User: How does a small protein grip a helical surface where leucines and phenylalanines, which favor burial, lie among histidines, threonines and charged groups that need water or polar partners? That is the problem at this site on an ESX-1 secretion-associated protein from Nocardia.

Target: MNTGESTSDDLYDQARGGTFRLDPAVARECATHFLHFADALDPQVEQSHSIQTLSGFGDFDSAHQLRTGFESKAVSLTETLTTLQSTALHLAAACLLAAGLIQHTDETHSRALLSARAGL

Starting minibinder: SLSSKSRKATFAFTAMWYYEGTPTAKKNAIKGLENLLETEDDPEAKEYIKEEIKEIKESSPDDKKSPEEIAKEAEKVFSQ

This is the structural model for those sequences.
């Protein structure tokens, strides 16, 4: 419900409609910044996965409660990081579209999201 | 009330600048936020975007943030 996809889609739609325009050099810089930033989050995503797989806790009641708490926080962090990555990729696509460097397709939007989840 | 959609996009443009720390990234982040501001209809969201533009204009490369710092801040924005 509260995602960055709608707002990044709004700027993408403005690029598609011609109201959001960028010089091609500026657009390449913006897109590069967003892609570089999304990539920089990959180690943080990997760390959040490592937290989810802690094996040092046994089957004790208190250890189980502690492990469940860590796993819940790690899942939330992973979702936050991947949402930020996909938002950055959507904005990269919007910048490129605003400069006419790519064309609108549903594949372009889906490709950006898929790349974010695959770890670029 | 402030739209969570505007916060996430604004955060992403702001984070892009603070991560890169170059004059070009600063200019590009401001430009992106100015365009977001023009499309935003919610007065509270408009004010939030204006404040972020002001803060970016007043910042410098010395204010760069690590990916870890940005991820920590993202938790506050993207978990709501």
């Amino acid at each position: 419900m509260n995602t960055g996809e709608s707002t990044s889609d709004d700027l993408y739609d403005q690029a598609r409609g011609g109201t959001f325009r960028l010089d091609p050099a500026v657009a390449r810089e913006c897109a590069t910044h967003f892609l570089h930033f999304a990539d920089a989050l990959d180690p943080q995503v990997e760390q959040s996965h490592s937290i989810q797989t802690l094996s040092g806790f046994g089957d004790f009641d208190s250890a189980h409660q502690l492990r469940t708490g860590f796993e819940s926080k790690a899942v939330s962090l992973t979702e936050t990081l991947t949402t930020l990555q996909s938002t950055a990729l959507h904005l990269a696509a919007a910048c490129l579209l605003a400069a006419g460097l790519i064309q609108h397709t549903d594949e372009t939007h889906s490709r950006a999201l898929l790349s974010a989840r695959a770890g670029l | 009330s402030l739209s969570s959609k505007s916060r996430k996009a604004t955060f992403a443009f702001t984070a892009m600048w603070y991560y890169e720390g170059t004059p070009t990234a600063k200019k590009n982040a401001i430009k992106g936020l100015e365009n977001l501001l023009e499309t935003e209809d919610d007065p509270e969201a408009k004010e939030y975007i204006k404040e972020e533009i002001k803060e970016i204009k007043e910042s410098s490369p010395d204010d760069k943030k690590s990916p870890e710092e940005i991820a920590k801040e993202a938790e506050k924005v993207f978990s709501q």

Model: It has to match both shape and polarity. All structures and binding effects here are computed, and none is measured in an experiment. Each variant makes substitutions in the 80-residue binder and is compared with its parent, the best design so far.

User: What do M16L and E20T do?

Model: In binder helix 1, Met16 rests against target His33 and Phe34, while Glu20 touches target His33 and hydrogen-bonds to His36. The variant is predicted to bind worse, and no reliable bound structure emerges. Both replacements are shorter and branched, so they may fall short of those rings.

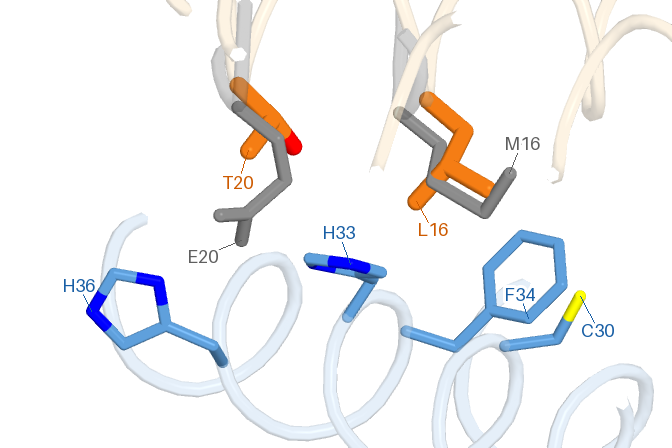
M16L and E20T near target Cys30, His33, Phe34 and His36, with old side chains gray, new ones orange and target residues blue. Each close-up shows one of several predicted models, with close polar atoms joined by dashes; some don't hold up in repeat predictions, and the text doesn't count them.

User: And M16P with F78L?

Model: Besides Met16, this changes Phe78 in helix 4, which covers target Thr80, Thr83 and Leu84. Computed binding goes down, leaving the binder's placement uncertain. Proline lacks the backbone NH that a helix uses for hydrogen bonding and may distort helix 1, while leucine offers less surface than phenylalanine.

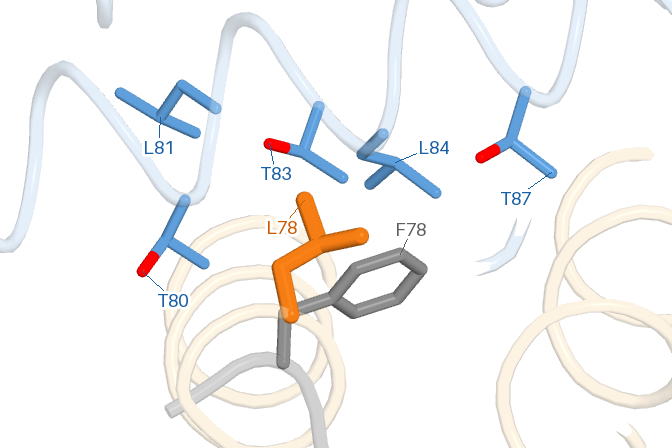
F78L overlaid on the parent's pose, with target Thr80, Leu81, Thr83, Leu84 and Thr87.

User: How about F13L and A74Q?

Model: Phe13 in helix 1 sits among target Leu11, Phe34 and Leu91, and Ala74 in helix 4 grazes target Thr80 and Leu84. This pair is predicted to bind worse, with no dependable contacts to inspect. Leucine may underfill the hydrophobic patch, though the glutamine could also be responsible.

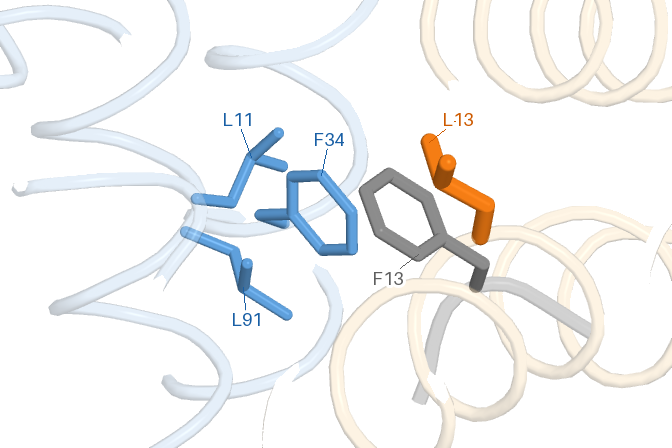
F13L beside target Leu11, Phe34 and Leu91.

User: What happens with A74K and F78V?

Model: Both old residues face target Thr80 and Leu84, the alanine only marginally. Computed binding falls, and the complex is poorly defined. Plausibly, valine gives up the ring's coverage while lysine brings a charge close to a nonpolar surface.

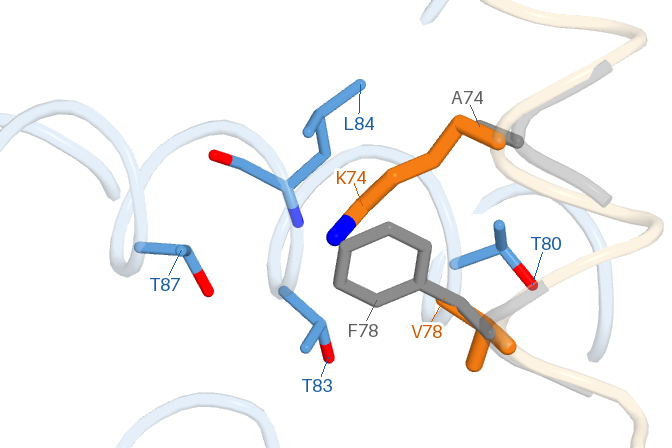
F78V and A74K placed on the parent's pose, near target Thr80, Thr83, Leu84 and Thr87.

User: What about the tyrosines in M16Y and P67Y?

Model: Met16 meets target His33 and Phe34, whereas Pro67 in helix 4 only brushes target Ala40 and Leu41. The prediction is worse binding, without a settled arrangement. A rigid ring may not fit where flexible methionine or compact proline does.

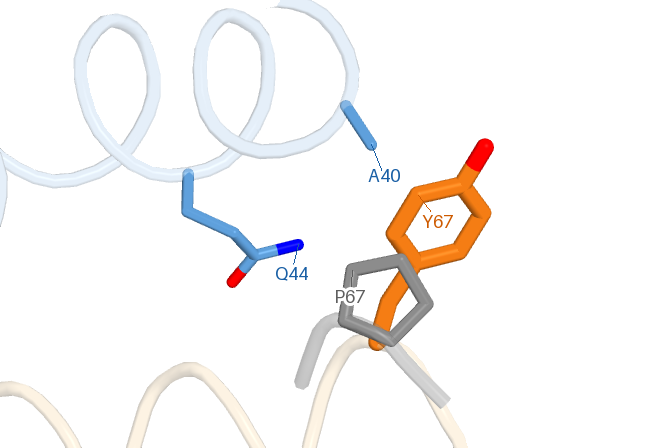
P67Y superimposed on the parent's pose, beside target Ala40 and Gln44.

User: How do K8E and T22V fare?

Model: Lys8 in helix 1 just reaches target Thr87, and Thr22 in a loop skims target His33. Computed binding goes down, with no clear docking position. Such faint contacts do not explain the loss, although the charge reversal could matter.

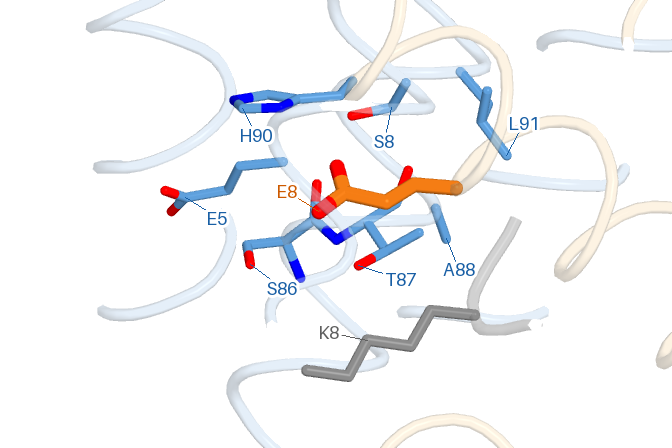
K8E on the parent's pose, with target Glu5, Ser8, Ser86, Thr87, Ala88, His90 and Leu91.

User: And F13V with I70V?

Model: Phe13 engages target Leu11, Phe34 and Leu91, while Ile70 in helix 4 leans on target Phe37. The variant is predicted to bind worse, and its geometry is uncertain. Both substitutions keep nonpolar character but remove carbon, suggesting that reach matters as well as hydrophobicity.

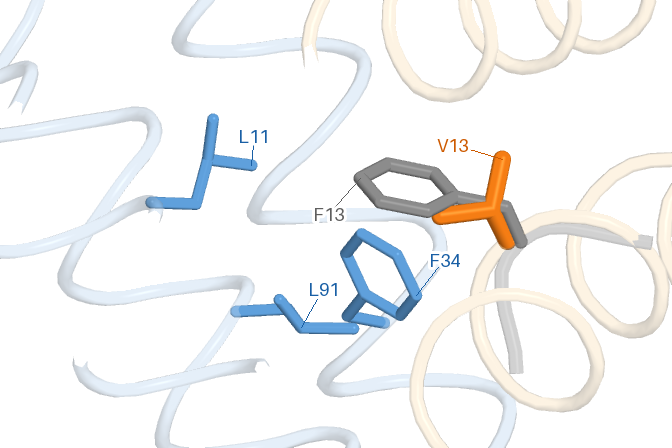
F13V laid over the parent's pose, among target Leu11, Phe34 and Leu91.

User: What follows from M16F and T39I?

Model: Met16 lies against target His33 and Phe34, and Thr39 in helix 2 against target Gln14. Computed binding drops, and no trustworthy complex results. Phenylalanine may be too rigid beside the target's rings, or isoleucine may suit the polar glutamine poorly.

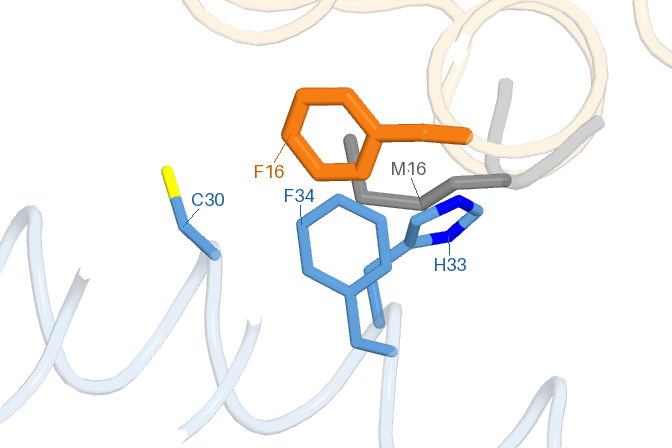
M16F beside target Cys30, His33 and Phe34.

User: What about A9L with N28D?

Model: Ala9 in helix 1 has glancing contact with target Leu91, and Asn28 in helix 2 rests on target Cys30. Binding is predicted to be worse, with the placement unresolved. Aspartate could be costly to bury or be repelled by target Glu29, and the larger leucine could crowd its surroundings.

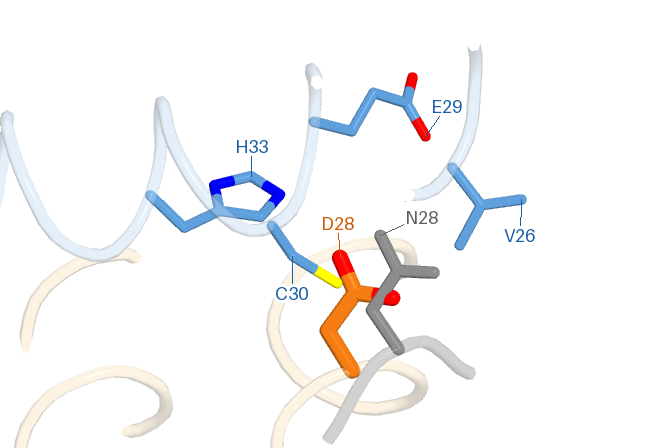
N28D near target Val26, Glu29, Cys30 and His33.

User: And M16F paired with A71W?

Model: Along with Met16 on target His33 and Phe34, this replaces Ala71 in helix 4, which scarcely reaches target Leu81. Computed binding goes down, giving no firm structure. Added bulk may obstruct the fit, but neither ring can be blamed alone.

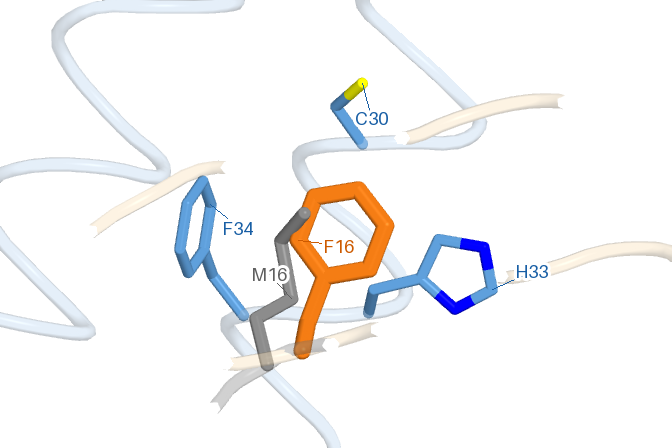
M16F with target Cys30, His33 and Phe34.

User: What do F13D and A71M do?

Model: Phe13 occupies the target patch of Leu11, Phe34 and Leu91, and Ala71 lies at the edge of target Leu81. This variant is predicted to bind worse and cannot be placed reliably. Aspartate is the likelier culprit, since a hydrophobic patch cannot replace the water around a carboxylate.

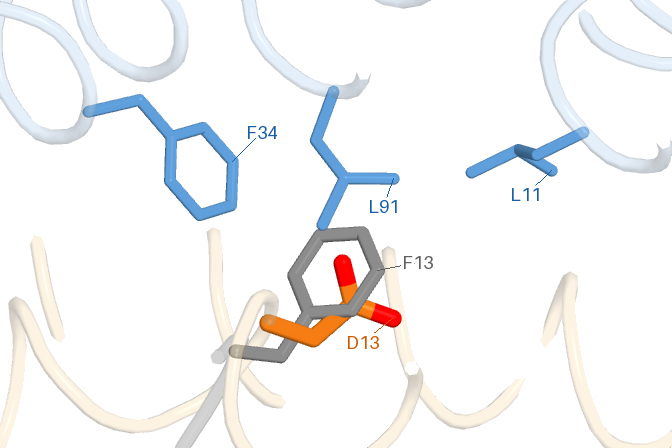
F13D overlaid on the parent's pose, near target Leu11, Phe34 and Leu91.

User: How about E20Q and N35I?

Model: Glu20 touches target His33 and hydrogen-bonds to His36, while Asn35 in helix 2 meets target Phe20. Computed binding declines, and the new contacts are uncertain. Glutamine can still hydrogen-bond, so the lost charge may matter, unless the cost comes from the isoleucine.

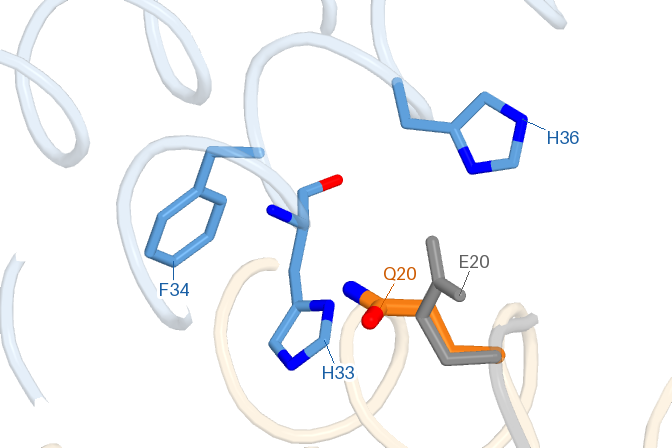
E20Q set on the parent's pose, with target His33, Phe34 and His36.

User: What happens with K8V and N28I?

Model: Lys8 grazes target Thr87, and Asn28 sits against target Cys30. The variant is predicted to bind far better and becomes the parent. Val8 now packs against target Thr83 and Thr87, and Ile28 spans target Cys30, His33 and Phe34. Valine probably suits the threonine methyl groups, and isoleucine can cover the cysteine and rings without burying an amide, though their separate contributions are unknown.

Elsewhere, binder Met16 gains target Phe37, Ala71 gains target Gln44, and Glu75 gains target Lys73. Binder Lys31, Asn35 and Thr39 lose their packing against target Leu22, Phe20 and Gln14, respectively, which suggests that the whole binder settles a little differently.

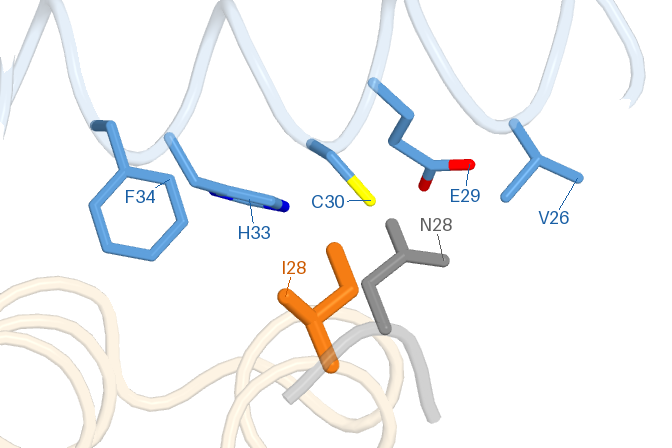
N28I among target Val26, Glu29, Cys30, His33 and Phe34.

User: What do I70F and A71S do to this parent?

Model: Ile70 contacts target Phe37, and Ala71 contacts target Gln44 and Leu81. Computed binding goes down sharply, with no convincing bound arrangement. The new ring may crowd target Phe37, and serine's hydroxyl may sit poorly beside the leucine.

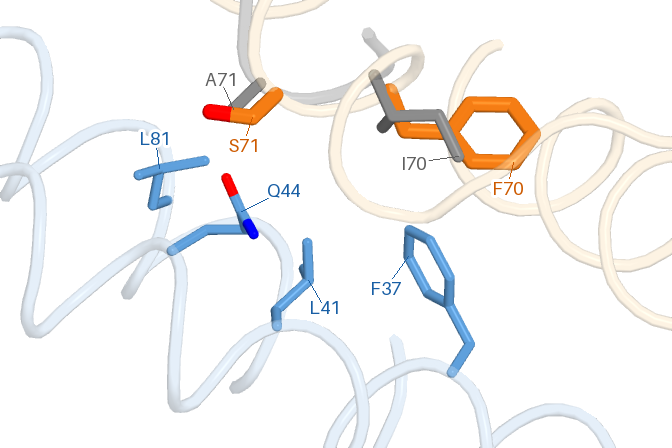
A71S and I70F near target Phe37, Leu41, Gln44 and Leu81.

User: And M16Q with A71Q?

Model: Met16 stretches across target His33, Phe34 and Phe37, while Ala71 meets target Gln44 and Leu81. Far worse binding is predicted, and the interface is left undefined. Glutamine is roughly methionine's size, so the likely trouble is placing polar amides against largely nonpolar surfaces.

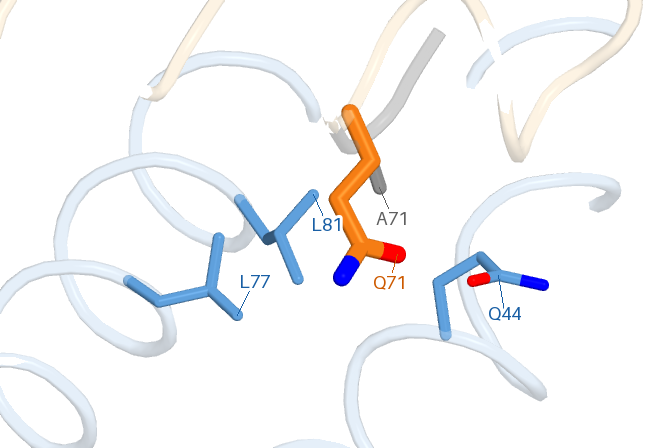
A71Q beside target Gln44, Leu77 and Leu81.

User: How do A71F and E75G fare?

Model: Ala71 faces target Gln44 and Leu81. A turn along helix 4, Glu75 touches target Lys73 and Leu77, forming a salt bridge with the lysine. The variant is predicted to bind much worse, without a dependable pose. Glycine removes that bridge and may loosen the helix, while phenylalanine may be too broad for its site.

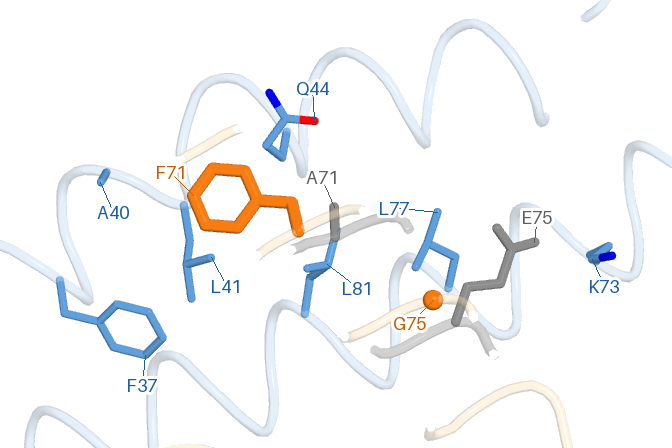
A71F and E75G with target Phe37, Ala40, Leu41, Gln44, Lys73, Leu77 and Leu81.

User: What about T24S and T39G?

Model: In helix 2, Thr24 packs against and hydrogen-bonds to target Glu29, while Thr39 only skims target Asp10 and Gln14. Computed binding goes up, and this variant becomes the parent. Ser24 keeps the hydrogen bond to target Glu29 and also bonds to His33, whereas Gly39 has no persistent target contact. Binder Ile28 loses its packing with target His33, as does binder Glu75 with target Lys73. Removing threonine's methyl may let the hydroxyl orient more favorably, although G39 could contribute indirectly.

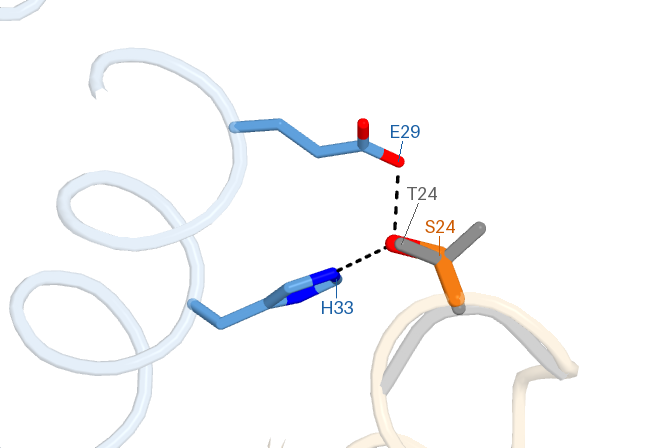
T24S beside target Glu29 and His33.

User: And E20Y with A25E?

Model: In this parent, Glu20 touches and hydrogen-bonds to target His33, and Ala25 in helix 2 lies against the same residue. Computed binding falls steeply, leaving no reliable complex. Both larger side chains may crowd the histidine, and the new glutamate could repel target Glu29.

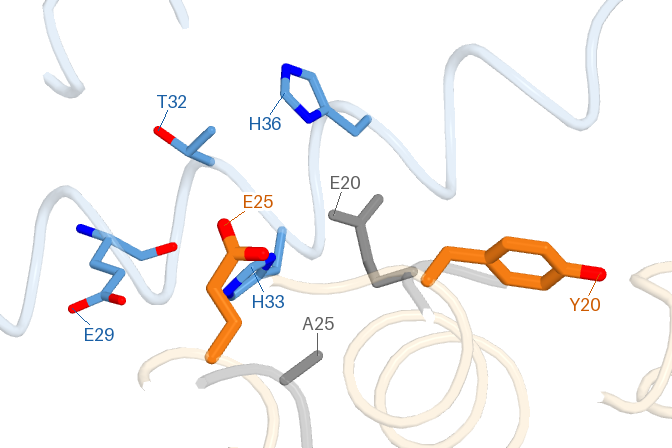
A25E and E20Y overlaid on the parent's pose, with target Glu29, Thr32, His33 and His36.

User: What do V8S and A71M do?

Model: Val8 rests on target Thr87, and Ala71 on target Gln44 and Leu81. Predicted binding is about the same, so the parent stays. Ser8 still meets target Thr87, and Met71 keeps alanine's partners while adding target Leu77. Binder Ala12 gains target Thr87, and binder Pro67 loses target Ala40. Position 8 apparently need not be hydrophobic, and position 71 seems to accept a flexible nonpolar chain, though opposing effects could be cancelling.

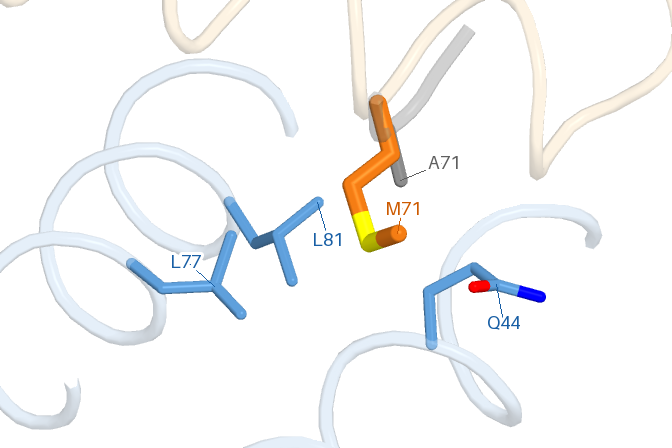
A71M near target Gln44, Leu77 and Leu81.

User: Which design is best overall?

Model: The one carrying K8V, T24S, N28I and T39G, which is predicted to bind far better than the start.

Final sequence: SLSSKSRVATFAFTAMWYYEGTPSAKKIAIKGLENLLEGEDDPEAKEYIKEEIKEIKESSPDDKKSPEEIAKEAEKVFSQ

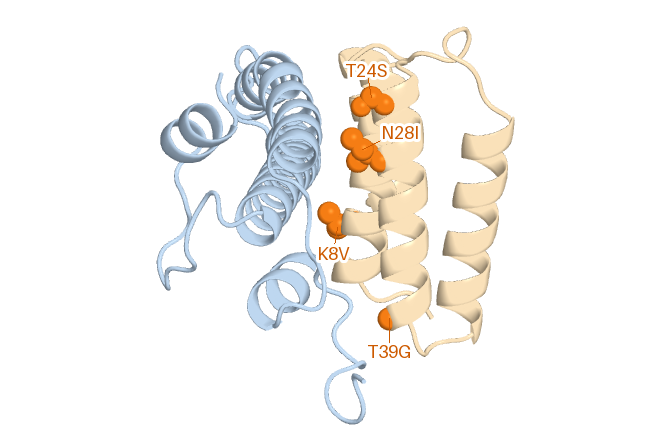
The final complex, with the target pale blue, the binder pale orange and side chains that differ from the start as orange spheres.

User: So what does this target want from a binder?

Model: The predictions favor a nonpolar center with well-placed polar groups around it. In binder helix 1, that means aromatic Phe13 against target Leu11, Phe34 and Leu91, and flexible Met16 across target His33, Phe34 and Phe37. Binder Ala15 and Tyr19 also meet target Phe37, and binder Phe11 meets target Leu84, though no variant tests them. A compact side chain at binder position 8 suits target Thr87.

In helix 2, they favor hydrophobic Ile28 over target Cys30 and the small hydroxyl-bearing Ser24 at target Glu29 and His33, with binder Glu20 and Ala25 also tending that histidine. Helix 4 supplies Ile70 for target Phe37, alanine or perhaps methionine at position 71 for target Gln44 and Leu81, and Phe78 for target Thr80.

Because the substitutions come in pairs, individual lessons remain inferences. Still, the predictions argue against shrinking binder Phe13 or Phe78, replacing Met16 or Glu20, putting rings or polar groups at position 71, and adding negative charge at positions 8, 13, 25 or 28.